Side-chain replacements in a minibinder against heme oxygenase

The site on this Burkholderiales heme oxygenase posed a mixed chemical problem: a binder had to cover aromatic and aliphatic side chains while accommodating the histidines and charged residues around them. Replacements in a 63-residue helical minibinder were each compared with the working design, the best design up to that point. All structures and binding effects described here were computed, not measured.

Target sequence: MTLDVLTALRAATAQRHAELDTRTPLAAPEPDLRAYRNHLQLLEAWLAPIHAWLLAAPLPHLQRRDYLSLIQSDLAHPALQGVAAAPALADAEPWPQQESEAYRWGVAYVIEGSQLGGAVLYKHLRERLAPHPLEYLRGGGNPGPRWQQFLTALRGAVVTAPQIEDACRGARQAFDSLIALLNSSSEETAGRP

Starting binder: SNKSIAFLMLIQFRVMEYIDAIIEKDDDDDDDDDDKIEEIKEKIIEYLNNGDFEKLMKLLRQL

Co-folded model of the target and the binder:
Amino acid sequence: MTLDVLTALRAATAQRHAELDTRTPLAAPEPDLRAYRNHLQLLEAWLAPIHAWLLAAPLPHLQRRDYLSLIQSDLAHPALQGVAAAPALADAEPWPQQESEAYRWGVAYVIEGSQLGGAVLYKHLRERLAPHPLEYLRGGGNPGPRWQQFLTALRGAVVTAPQIEDACRGARQAFDSLIALLNSSSEETAGRP
Amino acid sequence: SNKSIAFLMLIQFRVMEYIDAIIEKDDDDDDDDDDKIEEIKEKIIEYLNNGDFEKLMKLLRQL
Repeated sequence: MTLDVLTALRAATAQRHAELDTRTPLAAPEPDLRAYRNHLQLLEAWLAPIHAWLLAAPLPHLQRRDYLSLIQSDLAHPALQGVAAAPALADAEPWPQQESEAYRWGVAYVIEGSQLGGAVLYKHLRERLAPHPLEYLRGGGNPGPRWQQFLTALRGAVVTAPQIEDACRGARQAFDSLIALLNSSSEETAGRP
Repeated sequence: SNKSIAFLMLIQFRVMEYIDAIIEKDDDDDDDDDDKIEEIKEKIIEYLNNGDFEKLMKLLRQL
């Protein structure tokens, strides 16, 4: 019986997804440019410590994209001039330097999967936040085929039980890092008069 | 606000799990997966644009 890495990754991240669900507001907010800047600041803090690590050791058969540069370009965009600045966030915890390739696939699973949500947010927000171009959310413009290519490569690279365990550890770490930043952002805002 | 940040993070990171689960359940034909992903995206976008947050959360929580 062949183990399925996607079933394992979904199970490994389910509690973290449930934790995000508990933070859901009772009614959908209407995010403004300040909310988008704060979203990107959190994502920048999340991705910055892994950026060099991801670029230095590319995963086989995976097209590389520089999401951090897109985030930084959007943060620097003139449409944000005059928008109130949030306090700088500390970067996420440093990533392990000598983790397995399978672990890196697990981290990439979280990053690449988030691009589907980015495309949804782009379509939802693009008129409201104009003239900001939302280039990070727009990404490549068609995330479905990229996601399927990613999943095919992932299934080919992560097949043994130890590899699947490493990938799950990577995915859990990526989510835990993100949730820690979200918690720190909430406490920092609540602590201000 | 924290609620807007939580909302953006929820959408950014929850959609992938929902799409993966729907594709897995359908005993899929690989040729159809891209169409299924696009259909799911459009429904989520419709609920967001209409302010139908309760329906959106019901959809996402079916998993």

Trial 1 introduced L8F/R61N. Binder Leu8, in helix 1, lay against target Pro31, Ala35, His39 and Leu121, while Arg61, in helix 3, grazed target Asp21. Predicted affinity fell sharply. No reliable pose emerged, so contacts could not explain the loss.

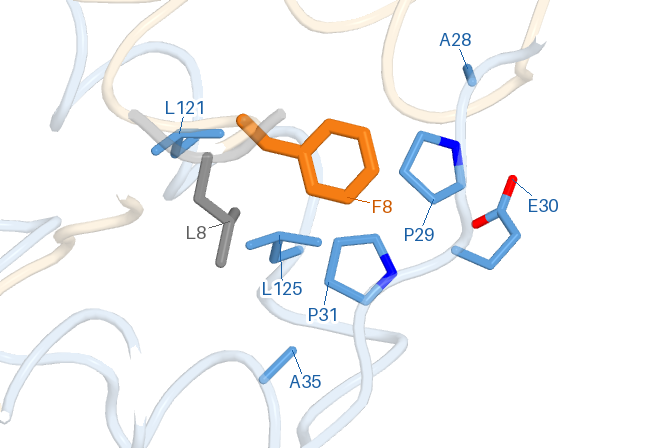
L8F laid onto the earlier pose near target Pro31, Ala35 and Leu121, with the old side chain gray, the new one orange and target residues blue. Only one of the repeated predictions is pictured each time, with dashes for its possible hydrogen bonds; a bond that most other predictions lack is treated as absent in the text.

Trial 2 combined Q12H/F13N/I23H in helix 1. Binder Gln12 hydrogen-bonded to target His39 and the Ser114 backbone, Phe13 occupied a pocket of target Leu43, Trp46, Val110, Ser114, Phe175 and Leu178, and Ile23 brushed target Gln148. The change seemed to hurt modelled binding badly, leaving the binder's placement uncertain. Putting a small amide in a largely nonpolar pocket was one plausible cause.

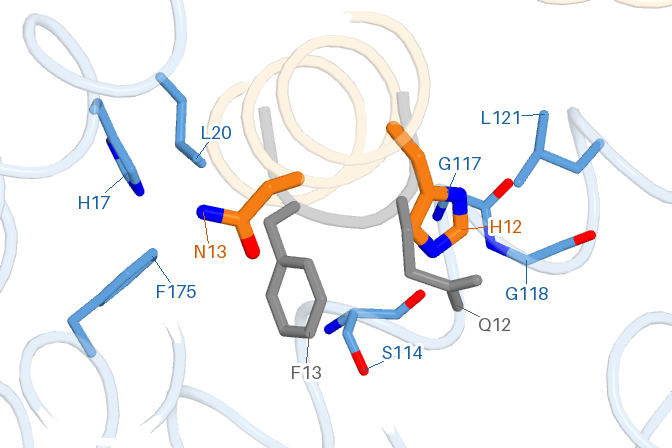
F13N and Q12H laid onto the earlier pose near target His17, Ser114 and Phe175.

Trial 3 paired L8F/I45G, altering binder Leu8 again along with Ile45, which rested on target Val120 and Lys123 from helix 2. The pair rendered the binder less potent in the prediction, with no dependable pose. Both phenylalanine variants had lost ground, suggesting crowding at position 8, although L8F was never tested alone.

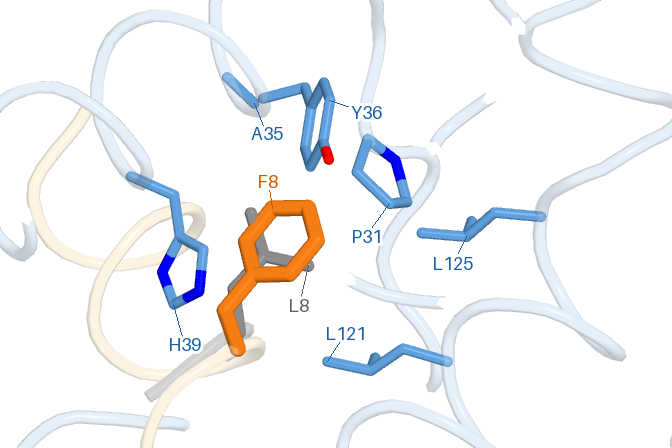
L8F beside target Pro31, Ala35, His39 and Leu121.

Trial 4 made I45V alone, trimming the same contact with target Val120 and Lys123. Carrying it, the binder was predicted to bind better and became the working design. Valine retained both partners, and binder Val15 gained contact with target Val120, perhaps because the helices could settle closer.

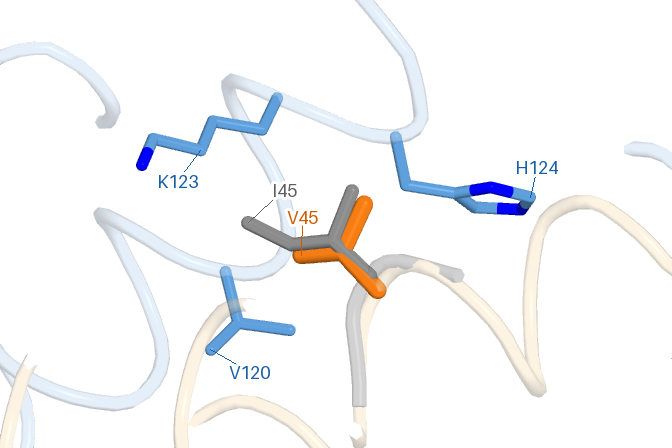
I45V beside target Val120, Lys123 and His124.

Trial 5 applied D27E to a binder loop residue with no persistent target contact. The computed comparison came out about even, and the replacement was not kept. Glutamate likewise found no steady partner.

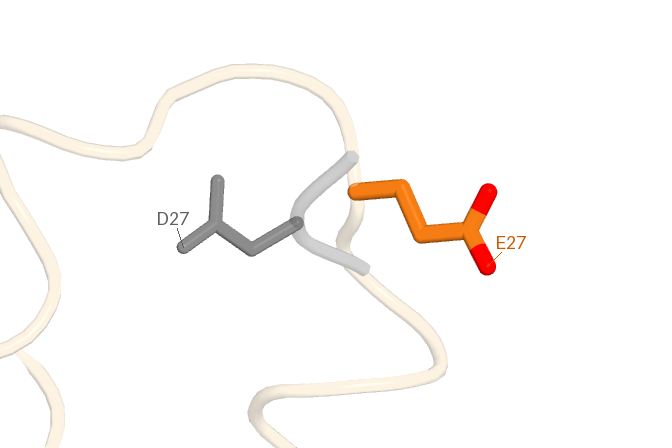
D27E, with no target residue close enough to draw.

Trial 6 introduced I11M/F13L/M57W. Binder Ile11 touched target Val120 and Leu121, Phe13 filled its pocket and made a backbone hydrogen bond to target His17, and Met57 skimmed target Asp21. With these replacements, binding was expected to be far poorer. No convincing pose remained, and the three effects could not be separated.

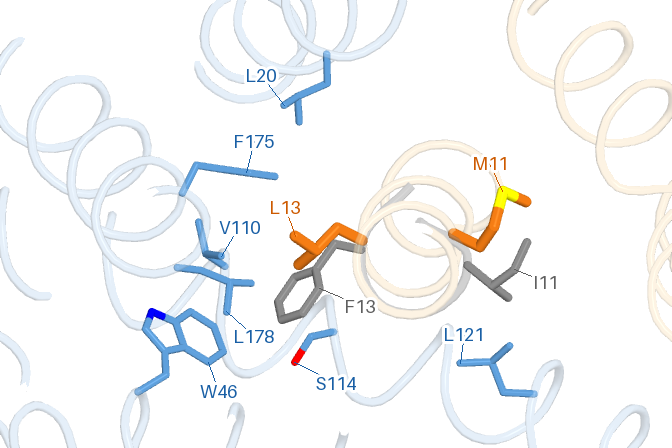
F13L and I11M among target Trp46, Val110, Leu121 and Phe175.

Trial 7 changed only the binder's pocket residue, through F13M. Predicted affinity dropped steeply, and the binder could not be placed reliably. Together with the asparagine and leucine variants, this suggested that the pocket needed the bulk and flat shape of a ring, beyond simple hydrophobicity.

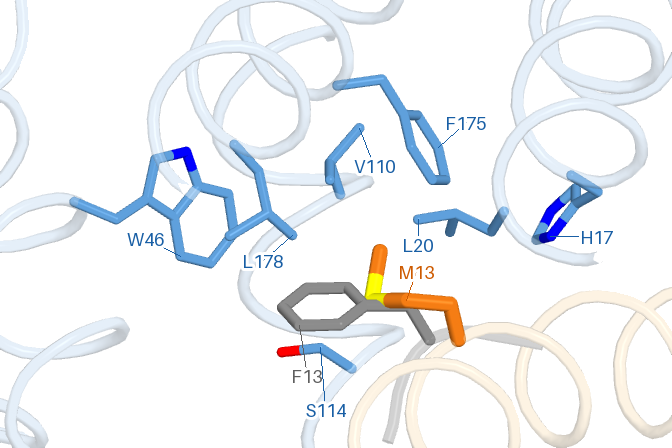
F13M among target Leu20, Trp46, Phe175 and Leu178.

Trial 8 made V15L where binder Val15 met target Leu116, Gly117 and Val120. The change appeared to damage computed binding severely and gave no trustworthy pose. Packing against glycine brings a side chain near the target backbone, so there was probably little room for another carbon.

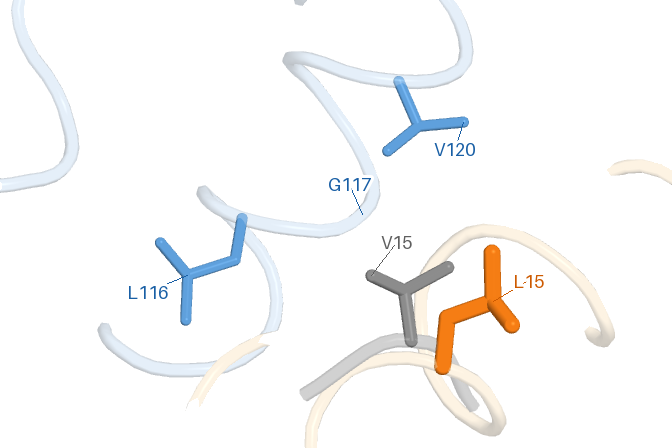
V15L facing target Leu116, Gly117 and Val120.

Trial 9 tested Q12N, shortening the binder glutamine that bridged target His39 and Ser114 and touched Leu121. It rendered the modelled binder much less potent, with its position unresolved. Asparagine kept the amide but presumably could not reach both hydrogen-bond partners, a geometry that histidine may also have missed.

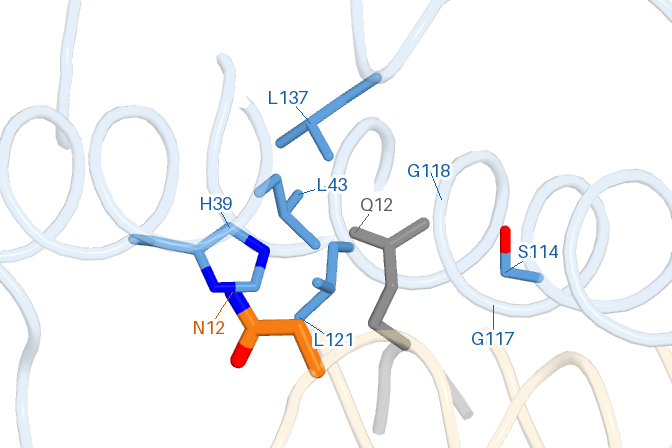
Q12N laid onto the earlier pose near target His39, Ser114 and Leu121.

Trial 10 combined M9L/E24Q in helix 1. Binder Met9 contacted target His39, Leu42 and Leu43, while Glu24 sat near the like charge of target Asp4. Carrying both, the binder was predicted to bind worse than the working design. Leu9 exchanged target Leu43 for Leu178 and Leu182, and binder Gln24 touched target Leu6. Binder Gln12 and Val15 lost their respective packing against target His39 and Val120, so the branched leucine may have shifted the helix.

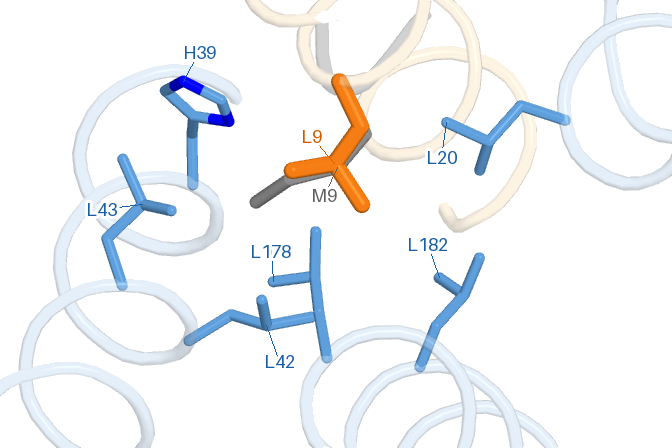
M9L among target His39, Leu42, Leu43, Leu178 and Leu182.

Trial 11 made E38I in helix 2, where binder Glu38 formed a salt bridge with target Lys123. The computed comparison went heavily against it, and no pose was credible. Isoleucine could not pair with the lysine, which likely contributed.

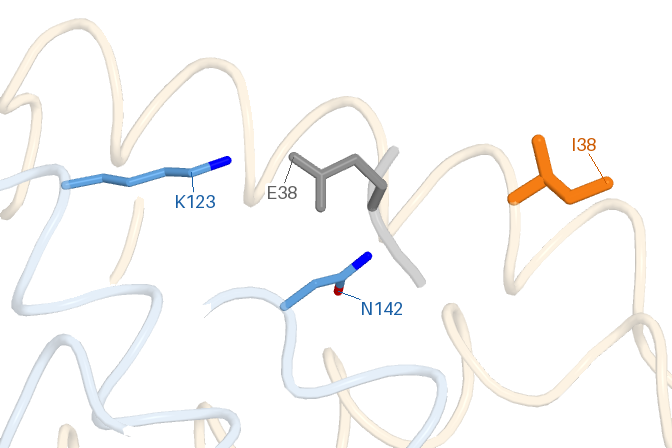
E38I laid onto the earlier pose near target Lys123 and Asn142.

Trial 12 introduced E24G/K41L. Binder Glu24 still neighboured target Asp4, and Lys41 touched target Val120 near the positive Lys123. Binding was expected to be far better, and this became the working design. Leu41 nestled against target Leu116, Val120 and Pro143, binder Gly24 grazed target Leu6, and binder Asp20 gained a hydrogen bond to target Tyr109. Relief of charge repulsion and added nonpolar packing were likely reasons, though neither replacement was isolated.

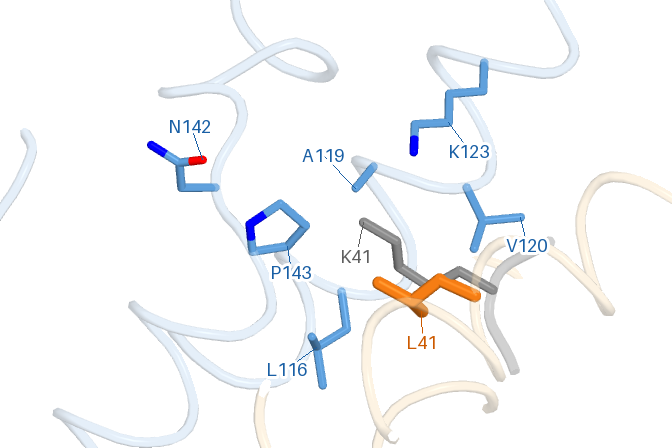
K41L among target Leu116, Val120, Lys123 and Pro143.

Trial 13 combined L8T/I37Y/R61H. Binder Leu8 held its niche by target Ala35, Ile37 touched target Gly144, and Arg61 now formed a salt bridge with target Asp21. Predicted affinity fell. Thr8, Tyr37 and His61 hydrogen-bonded to target His39, Gln148 and Asp21, respectively. These bonds apparently did not repay losses that included the Ala35 contact, the salt bridge and the bond to target Tyr109.

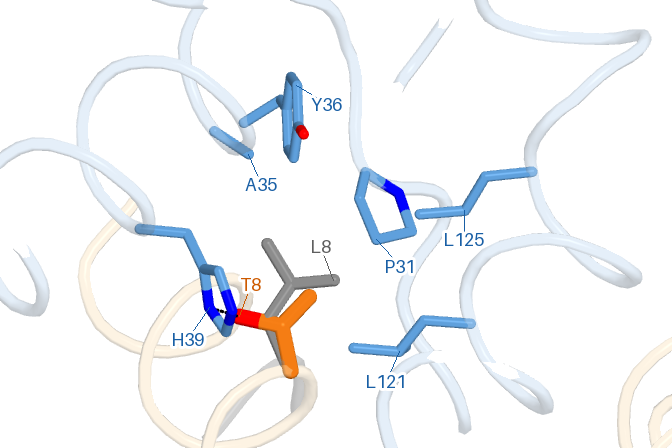
L8T beside target Pro31, Ala35, His39 and Leu121.

Trial 14 made D33Y/R61M, replacing binder Asp33, hydrogen-bonded to target Gln148, and Arg61, paired with target Asp21. The change seemed to do little to modelled binding and was set aside. Tyr33 lay against target Gln148 and Leu151, and Met61 against target Asp21, so packing may have offset the lost polar interactions.

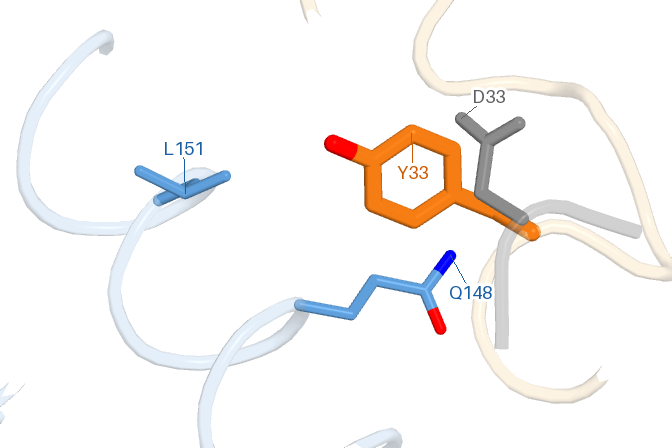
D33Y beside target Gln148 and Leu151.

Trial 15 tested G24Q where the binder glycine scarcely reached target Leu6. It left predicted potency about the same, and glycine stayed. Glutamine contacted target Leu6 and hydrogen-bonded to Thr7 and Arg10, perhaps only replacing bonds otherwise made with water.

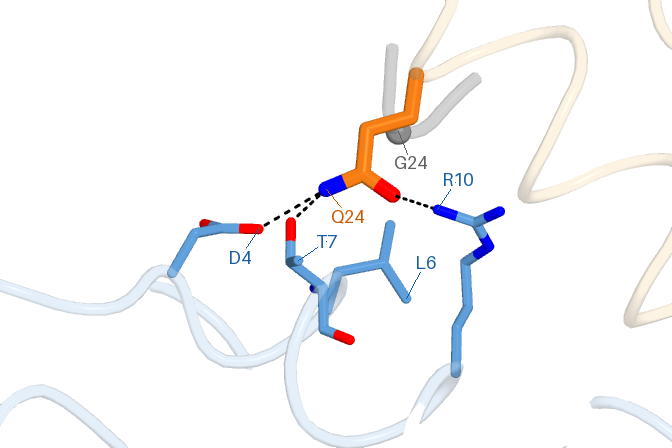
G24Q near target Asp4, Leu6, Thr7 and Arg10.

Trial 16 made F53M in helix 3, where binder Phe53 covered target Thr24, Ala27 and Ala28. The variant was predicted to bind like the working design and was not retained. Methionine kept both alanine contacts, suggesting that this target loop did not require a ring.

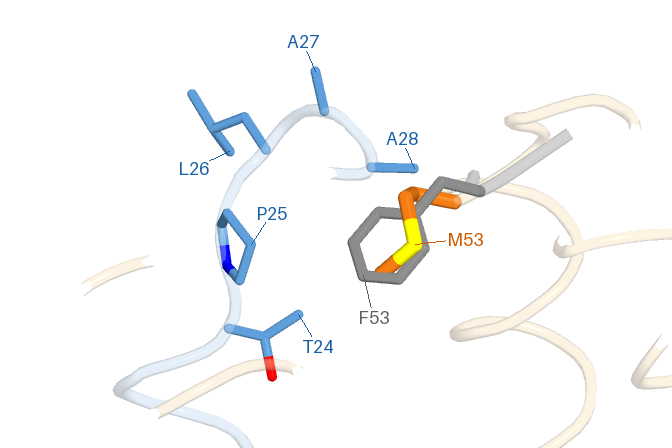
F53M beside target Thr24, Pro25, Ala27 and Ala28.

Trial 17 combined R14K/D20V/G24Q. Binder Arg14 touched target His17 and paired with Asp21, binder Asp20 contacted target Leu6 and hydrogen-bonded to Tyr109, and binder Gly24 lay near target Leu6. Binding was expected to be better, and all three were carried forward. Lys14 kept the salt bridge, Val20 met target Arg10, Tyr109 and Trp147, and Gln24 hydrogen-bonded to target Asp4, Thr7 and Arg10. Since G24Q alone had been neutral, the gain probably involved the other replacements or their combination with it.

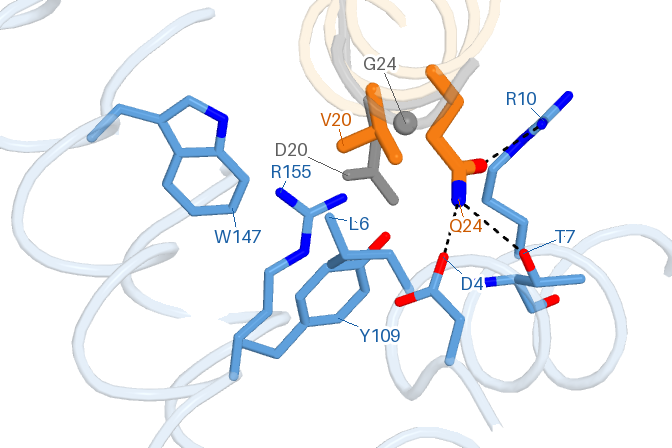
D20V and G24Q among target Asp4, Thr7, Arg10, Tyr109 and Trp147.

Trial 18 made E17R, reversing the charge of binder Glu17, which rested on target His17. Predicted affinity held, and the working design stood. Arginine added contacts with target Ala14 and Arg10, including backbone hydrogen bonding to the latter, but repulsion between the arginines may have cancelled the benefit.

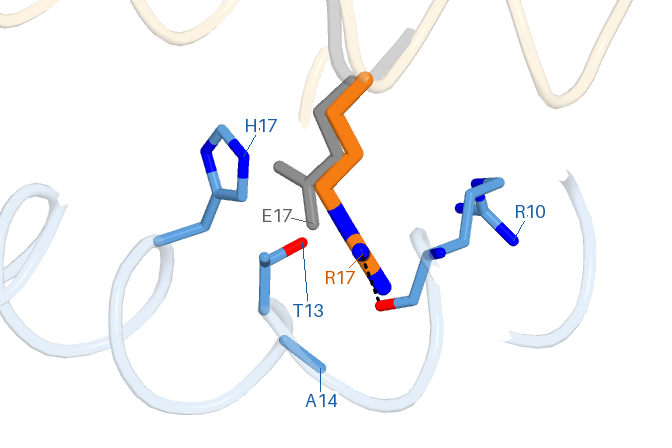
E17R near target Arg10, Ala14 and His17.

The best design came from trial 17. It carried R14K/D20V/E24Q/K41L/I45V relative to the start and was predicted to bind far better, with a confidently modelled interface.

Final binder: SNKSIAFLMLIQFKVMEYIVAIIQKDDDDDDDDDDKIEEILEKIVEYLNNGDFEKLMKLLRQL

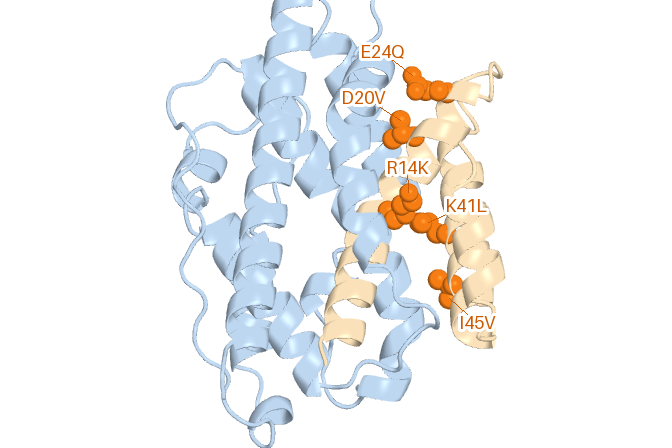
The final complex, with the target pale blue, the binder pale orange and side chains that differ from the start as orange spheres.

Overall, the predictions favored a closely fitted helix 1, with aromatic Phe13 in the nonpolar pocket, Gln12 long enough to bridge target His39 and Ser114, and compact Val15 against target Gly117. Combined replacements gave less direct support for aliphatic side chains at binder positions 8, 20 and 41, methionine at 9 and a neutral residue at 24. In helix 2, they favored valine at 45 and glutamate at 38, whereas positions 17, 27, 33, 53 and 61 tolerated some change. They argued against resizing the closely packed side chains and, more tentatively, against like charges near target Asp4 and Lys123. Extra hydrogen bonds alone did not ensure better predicted binding.